Student: How can a helical minibinder grip a site where exposed leucine and tyrosine side chains lie among arginines, an aspartate and polar loop backbone? The target is a 2'-5' RNA ligase from unclassified Chloroflexota.

Target sequence: MAVTYSIAVFFDEETEQLLRQVWRVLAQSGLSDALYLSNNRPHITLSIYKNIDLEKTIKLLCSLACEFPVMDVSFRAVAIFPNTKDVFLMPSVSVQLMDLEQKLRNAFAKITIKSDTPYFLPGEWTPHCSMANDVRPDLLLPIVQKVMNVITFPLNGKIIGLGLTSYPPVNHLHYCPFTKEEAPEANPAV

Starting binder, 63 residues: MSEREELKKEFYQVLEEFYRKFGSKNVKLLIDFNEKFKQIPDNFEEQKKLLKELKKAFIKKMK

Predicted structure:
């Protein structure tokens, strides 16, 4: 089986553990178990490639990560991709997250690595954090209900860095934390 | 890569392959293995024993 490479953003520890608990609850309930029984981390995928230069990609990701601060993210909805039978959380999409994805795409064009899927092109990208993938159609709504029972919405967290993952099997090849200093003052005058 | 990280990588390689081939009949067993592995994150020798048990169970199912 050919190896696929994904570039994704990852969450603060508290948010990650809550989302892993959703994966665990779905598996223990007999609803969906594949994510729990893998080496995956909860994430938002920015791009997917079939062929990469590993060293150049790692350098690129870490260079990009230095340009961005830790970002806020909020999950306010549970949704379904009806064609792929996935249940997912919809993240808030900040200007910073959009900028990161665009800069990533532009940088990969310069090193001639092609994505093999259109889902990450401008206008085509639907950011999501998977709760269950490729499920039986009769389980989609039960899974949505279970996710809503586990998570109190809105779920607020932080996006703390970029990672490179290969699959199958799932291997975390590199992680670059966001390191740009945040602005020291965010309060408006009253 | 540390020996602990290599062990975790190998554990999930075997777990994912077992799931891919036999998961529909063995989901409860695989969940139990994963639960045990997560409960002993700093005990390298116990994790090695658990990996050995998982491999044995996988080979048994292939027969």
């Amino acid at each position: 089986m050919a190896v696929t490479y994904s570039i994704a953003v990852f969450f603060d520890e508290e948010t990650e553990q809550l989302l892993r608990q959703v994966w665990r609850v779905l598996a223990q309930s007999g609803l969906s178990d594949a994510l729990y029984l893998s080496n995956n981390r909860p994430h938002i995928t920015l791009s997917i490639y079939k062929n990469i230069d590993l060293e150049k990609t790692i350098k690129l990701l870490c260079s990009l990560a230095c340009e961005f601060p830790v970002m806020d993210v909020s999950f306010r909805a549970v949704a379904i991709f009806p064609n792929t039978k996935d249940v997912f959380l919809m993240p808030s999409v900040s200007v910073q997250l959009m900028d990161l994805e665009q800069k990533l795409r532009n940088a990969f064009a310069k090193i001639t690595i092609k994505s093999d899927t259109p889902y990450f092109l401008p206008g085509e990208w639907t950011p999501h954090c998977s709760m269950a993938n490729d499920v039986r159609p009769d389980l989609l709504l039960p899974i949505v209900q279970k996710v809503m029972n586990v998570i109190t919405f809105p779920l607020n967290g932080k996006i703390i860095g970029l990672g490179l993952t290969s699959y199958p099997p799932v291997n975390h090849l590199h992680y670059c934390p966001f390191t740009k200093e945040e602005a020291p003052e965010a309060n408006p005058a009253v | 890569m540390s020996e602990r990280e290599e062990l975790k990588k190998e554990f999930y390689q075997v777990l994912e392959e077992f799931y891919r081939k036999f998961g529909s009949k063995n989901v409860k067993l695989l969940i139990d293995f994963n639960e045990k592995f997560k409960q002993i994150p700093d005990n390298f020798e116990e994790q090695k024993k658990l990996l050995k048990e998982l491999k044995k169970a996988f080979i048994k199912k292939m027969k």

Tutor: It has to cover the greasy surfaces while compensating polar groups for the water they lose. All structures and binding effects here are predicted by computation, not measured at the bench. Each variant is compared with the working design, the best so far.

Student: What does E16M+L30V do? On the binder's first helix, Glu16 hydrogen-bonds to the backbone of target Asn39 and Val170, and Leu30 rests against target Leu37.

Tutor: Predicted affinity falls sharply. No reliable bound arrangement emerges, so the new contacts are unknown. Methionine cannot replace those hydrogen bonds and valine has less reach, so either could be responsible.

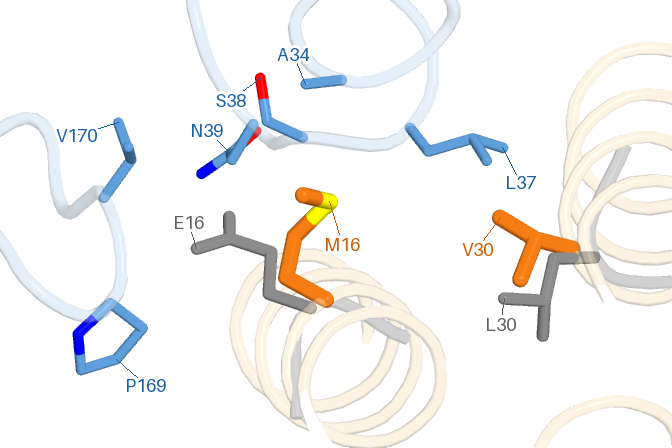
E16M+L30V laid onto the earlier pose, with old side chains gray, new ones orange, and target residues including Leu37, Asn39 and Val170 blue. Here and below, any dashes link polar atoms that lie close in one sampled model; the text counts only contacts that most of the models share.

Student: And I31Q+K38V? Binder Ile31 touches target Ala27, Tyr36 and Leu37, while Lys38 lies against target Tyr36, near the like-charged target Arg20.

Tutor: The predicted effect is strongly negative. Gln31 bonds to the backbone of target Ala27 but leaves Tyr36, and binder Val38 makes no lasting contact. Uncovering the tyrosine probably costs more than removing the repulsion gains.

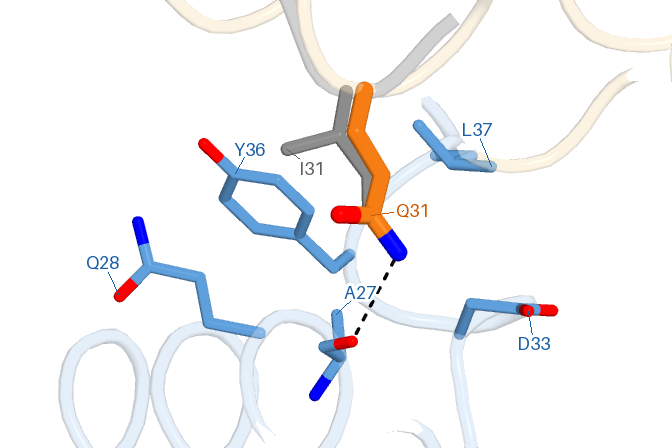
I31Q beside target Ala27, Tyr36 and Leu37.

Student: What about Q13E+K38E? Gln13 touches target Pro169, and Lys38 still sits by target Arg20.

Tutor: This is predicted to bind more tightly and becomes the working design. Glu13 keeps the proline contact, while Glu38 forms a salt bridge with target Arg20 and a hydrogen bond to Tyr36. Turning repulsion into attraction is the likely benefit, though neither change is isolated and binder Glu35 loses its bridge to target Arg24.

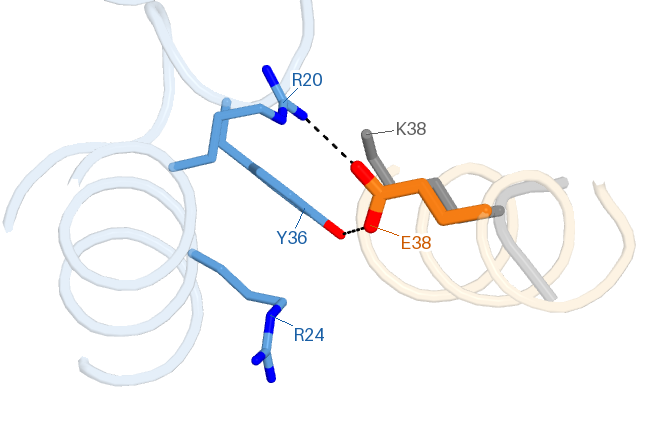
K38E with target Arg20, Arg24 and Tyr36.

Student: How does K9V+Y12W fare? Lys9 grazes target Asn171, and Tyr12 lies on target Ser38 and Asn39.

Tutor: It comes out far behind in the prediction. Val9 has no stable contact and Trp12 keeps the tyrosine's partners, which hardly explains so large a drop.

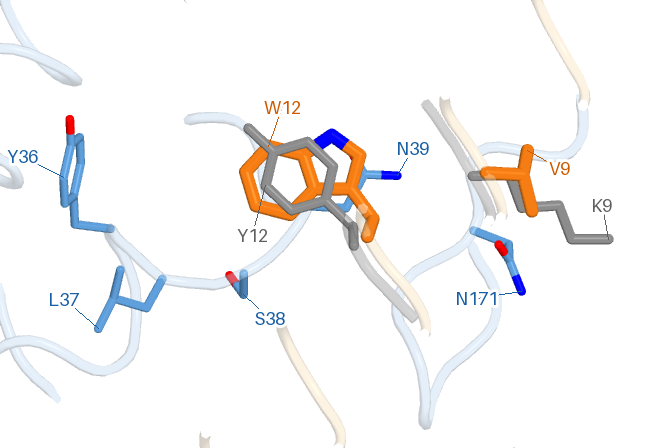
K9V+Y12W near target Ser38, Asn39 and Asn171.

Student: Consider Y12V+E16Y+L30M+E35D. Binder Tyr12 and Glu16 meet target Ser38 and Asn39, Leu30 touches target Leu37, and Glu35 bonds to target Gln28 and touches Tyr36.

Tutor: Predicted binding is much weaker, and the binder cannot be placed with confidence. Disturbing several contacts together may be too much, but no single change can be blamed.

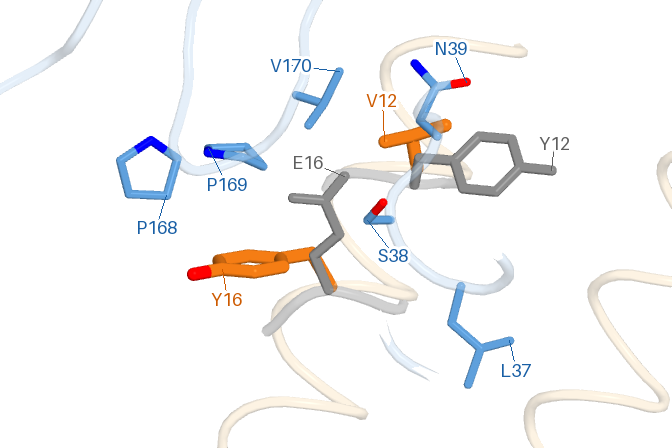
Y12V+E16Y with target Ser38, Asn39, Pro169 and Val170.

Student: What of Y12W+V27T? Tyr12 rests on target Ser38 and Asn39, and Val27 on target Asp33.

Tutor: The pair is predicted to diminish binding greatly. Trp12 keeps the same neighbours, and Thr27 even adds a hydrogen bond to the aspartate. The contacts leave the loss unexplained.

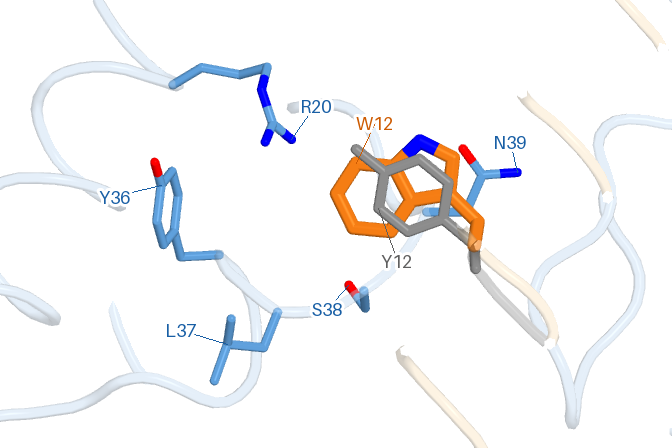
Y12W near target Leu37, Ser38 and Asn39.

Student: And Y12W+N34K? Alongside that same tyrosine, this replaces Asn34, which touches target Tyr36 and bonds to its backbone.

Tutor: Predicted affinity rises, and both changes enter the working design. Trp12 now reaches target Leu37 and hydrogen-bonds to Asn39. Binder Lys34 keeps the backbone bond and also meets the leucine, despite nearby target Arg20. Binder Glu35 regains its salt bridge as Glu38 loses its own. Since tryptophan also appears in losing variants, its value seems to depend on its company.

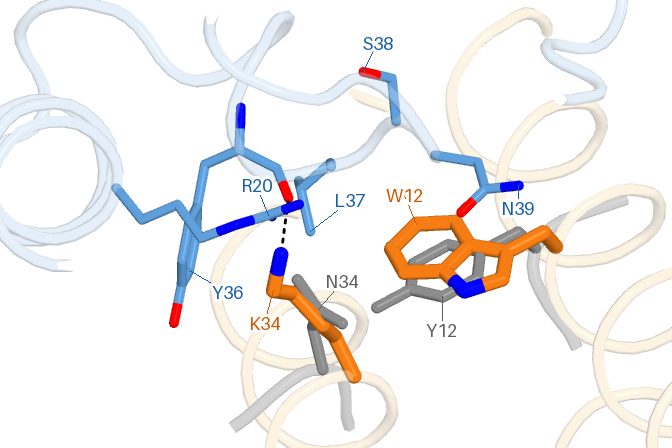
Y12W+N34K with target Arg20, Tyr36, Leu37 and Asn39.

Student: What happens with K9M+E35M? Lys9 skims target Asn171, while Glu35 pairs with target Arg24 and hydrogen-bonds to Gln28 and Tyr36.

Tutor: The predicted effect is negative. Both methionines only brush the target, so losing the glutamate's polar network is the likeliest cause.

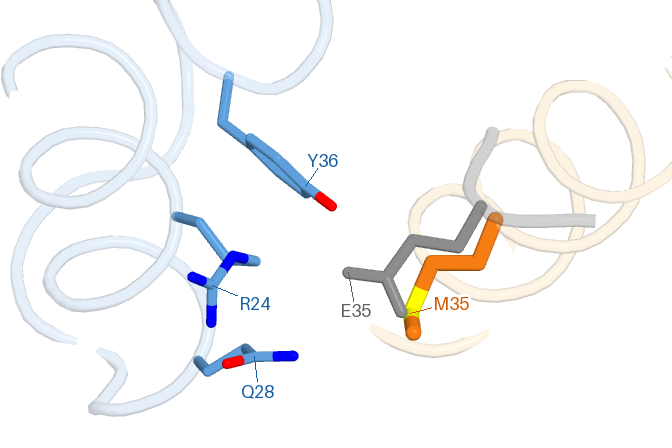
E35M beside target Arg24, Gln28 and Tyr36.

Student: How about E16N+E35I? Glu16 bonds to the backbone of target Asn39 and Val170, and Glu35 holds that network around target Arg24.

Tutor: This variant is predicted to bind far more weakly. Asn16 keeps the bond to target Asn39 but loses Pro169 and Val170. Binder Ile35 touches target Gln28 and Tyr36 without bonding. Shorter reach and lost charge may both matter.

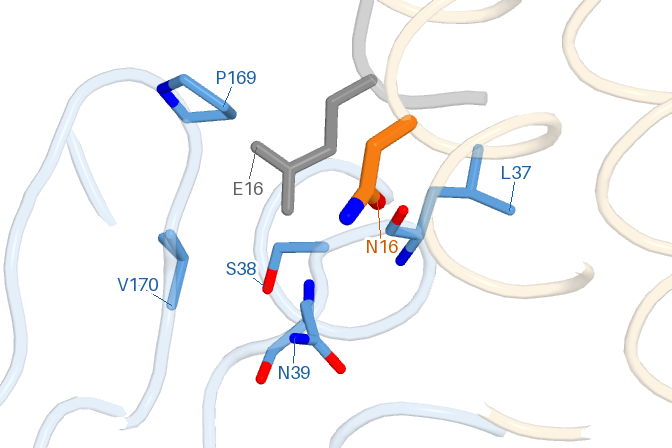
E16N with target Asn39, Pro169 and Val170.

Student: And W12F+E35D? Trp12 spans target Leu37 to Asn39, bonding to the latter, and Glu35 engages target Arg24, Gln28 and Tyr36.

Tutor: Predicted affinity falls steeply. Phe12 merely grazes target Asn39. Asp35 keeps the polar bonds but no longer lies against target Tyr36, and binder Lys34 leaves target Leu37. The smaller side chains probably cover too little surface.

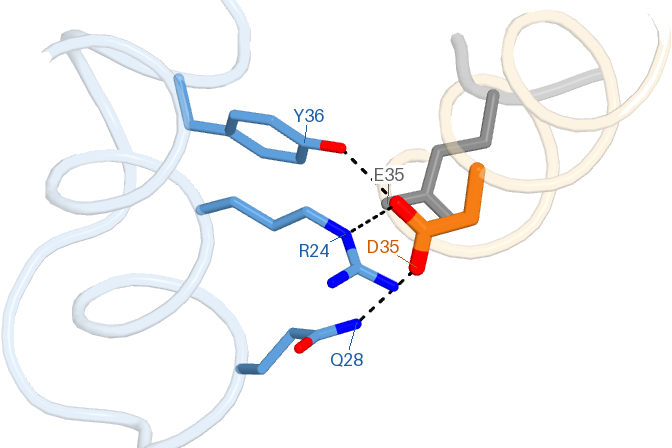
E35D among target Arg24, Gln28 and Tyr36.

Student: What does W12Y+K60E give? Trp12 has those same contacts, while Lys60, on the binder's second helix, has no steady target partner.

Tutor: It comes out behind in the prediction. Tyr12 only skims target Asn39, and Glu60 stays unengaged. Binder Glu17 and Arg20 pick up target Pro169, apparently too little to replace the larger ring.

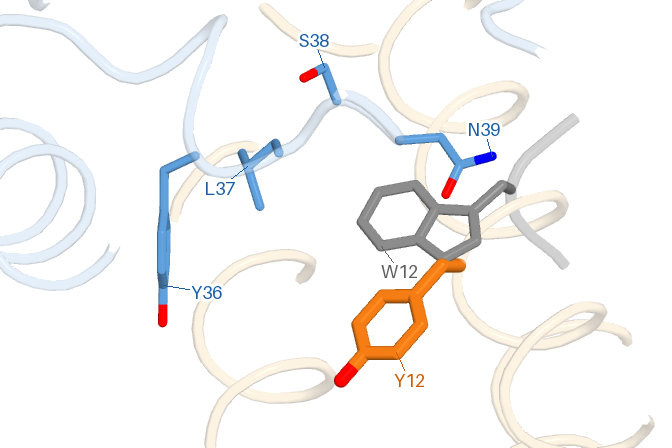
W12Y near target Leu37, Ser38 and Asn39.

Student: Take E16K+V27A. Glu16 bonds to the target backbone at Asn39 and Val170, and binder Val27 touches target Asp33.

Tutor: The predicted effect is large and negative. Lys16 retains only target Pro169, and Ala27 makes faint contacts. Lysine cannot accept hydrogen bonds as a carboxylate does, which plausibly contributes.

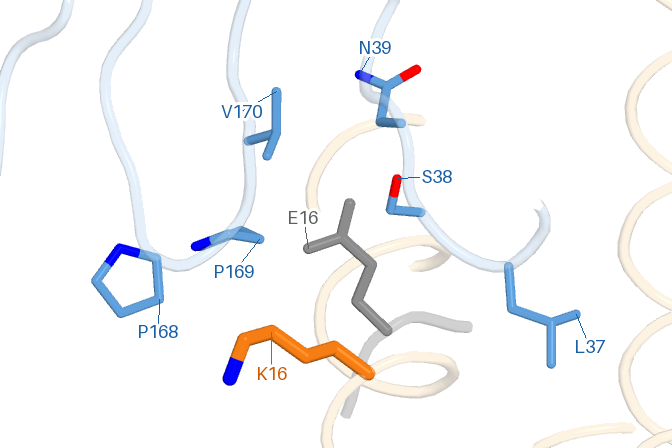
E16K beside target Asn39, Pro169 and Val170.

Student: What about Y19F+E35L? Tyr19 covers target Asp33, Ala34 and Leu37 and bonds to the aspartate. Binder Glu35 bridges to target Arg24.

Tutor: Together they are predicted to diminish binding severely. Phe19 keeps its neighbours but lacks the hydroxyl for that bond, and Leu35 scarcely reaches target Gln28 and Tyr36. Greasy contact seems a poor substitute for these polar links.

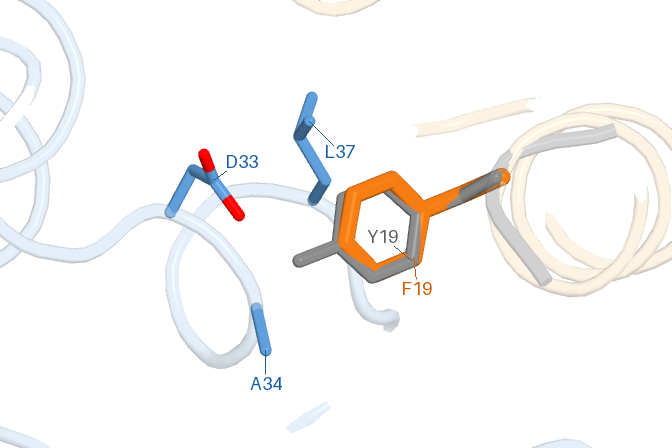
Y19F with target Asp33, Ala34 and Leu37.

Student: And K9N+K34W? Lys9 brushes target Asn171, while Lys34 touches target Tyr36 and Leu37 and bonds to the tyrosine's backbone.

Tutor: That lands far behind in the prediction. Asn9 has no lasting contact. Trp34 still bonds to target Tyr36 but gives up the backbone bond and Leu37. Lysine's fit may outweigh its unfavorable charge beside target Arg20.

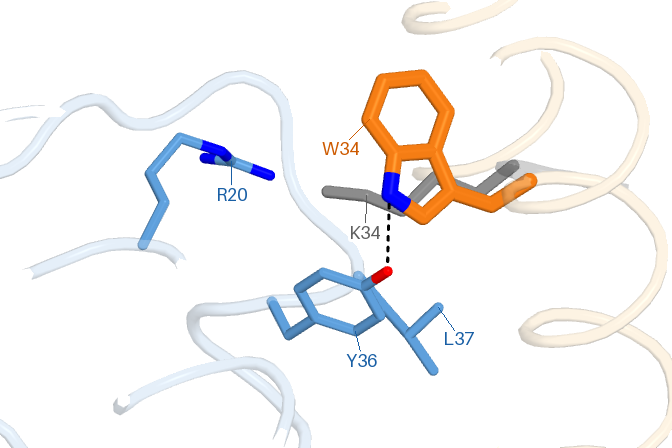
K34W near target Arg20, Tyr36 and Leu37.

Student: How does K9V+Y19R+Q39A+I59K do? Lys9 grazes target Asn171 and Tyr19 bonds to target Asp33. Binder Gln39 and, on the second helix, Ile59 have no steady target contact.

Tutor: The set is predicted to boost binding and becomes the working design. Arg19 forms a salt bridge with target Asp33 while still covering Ala34 and Leu37. Binder Val9 is peripheral, and Ala39 and Lys59 remain unengaged. Binder Lys34 gains a bond to the backbone of target Ser38, though Glu16 loses its backbone bonds. The salt bridge is a plausible cause, but nothing isolates it.

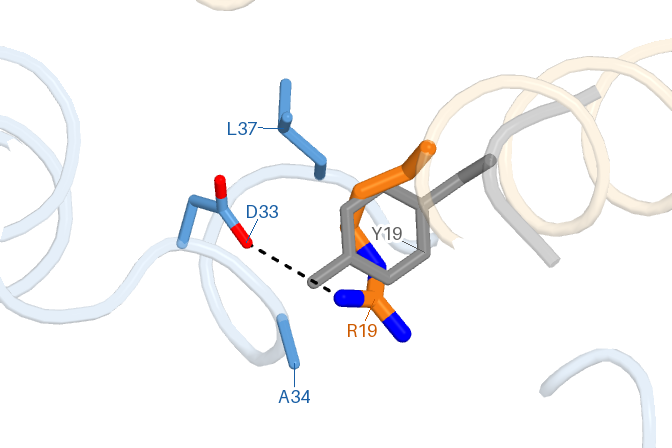
Y19R beside target Asp33, Ala34 and Leu37.

Student: What of E16I+R19K? Glu16 now rests on target Ser38 and Pro169, and Arg19 engages target Asp33, Ala34 and Leu37.

Tutor: Predicted affinity falls a long way. Ile16 makes only glancing contacts, while Lys19 keeps the salt bridge but loses target Ala34. Looser packing at either position could be responsible.

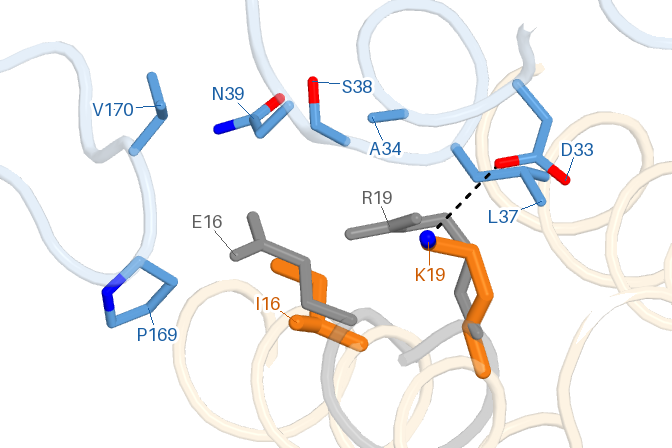
E16I+R19K with target Asp33, Ala34, Ser38 and Pro169.

Student: And R19K+V27E? Arg19 has those same partners, and binder Val27 now touches target Ala27.

Tutor: The variant is predicted to bind much more weakly. Lys19 keeps the arginine's partners, but Glu27 puts negative charge near target Asp33, and the binder's Leu15, Glu16 and Lys34 lose contacts. Repulsion is a likely factor, although the lysine may contribute too.

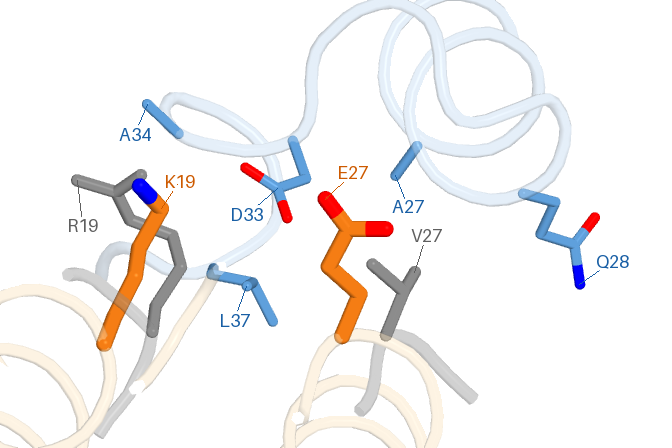
R19K+V27E near target Ala27, Asp33 and Leu37.

Student: Which design is best overall?

Tutor: The one carrying K9V+Y12W+Q13E+Y19R+N34K+K38E+Q39A+I59K. It is predicted to bind far more tightly than the start, with a confidently modelled interface.

Final sequence: MSEREELKVEFWEVLEEFRRKFGSKNVKLLIDFKEKFEAIPDNFEEQKKLLKELKKAFKKKMK

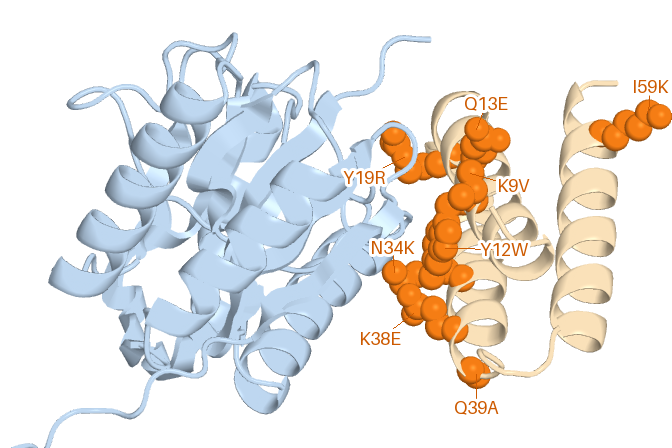
The final complex, with the target pale blue, the binder pale orange, and side chains that differ from the start as orange spheres.

Student: So what does this target want from a binder?

Tutor: The predictions favor one helix that covers target Tyr36 and Leu37, using binder Leu15, Leu30 and Ile31, and matches the surrounding charges. Binder Arg19 pairs with target Asp33, Glu35 with target Arg24, and Glu38 with target Arg20. They also favor tryptophan at binder position 12 together with lysine at 34, which reaches the target's loop backbone. Binder Glu13 and Glu16 lie against target Pro169, and valine suits binder position 27.

They disfavor variants that replace binder Glu16, shorten or neutralize Glu35, shrink Trp12, put a bulky ring at 34, swap Arg19 for lysine, or bring an acid near target Asp33. Because every variant combines changes, each of these preferences is an inference.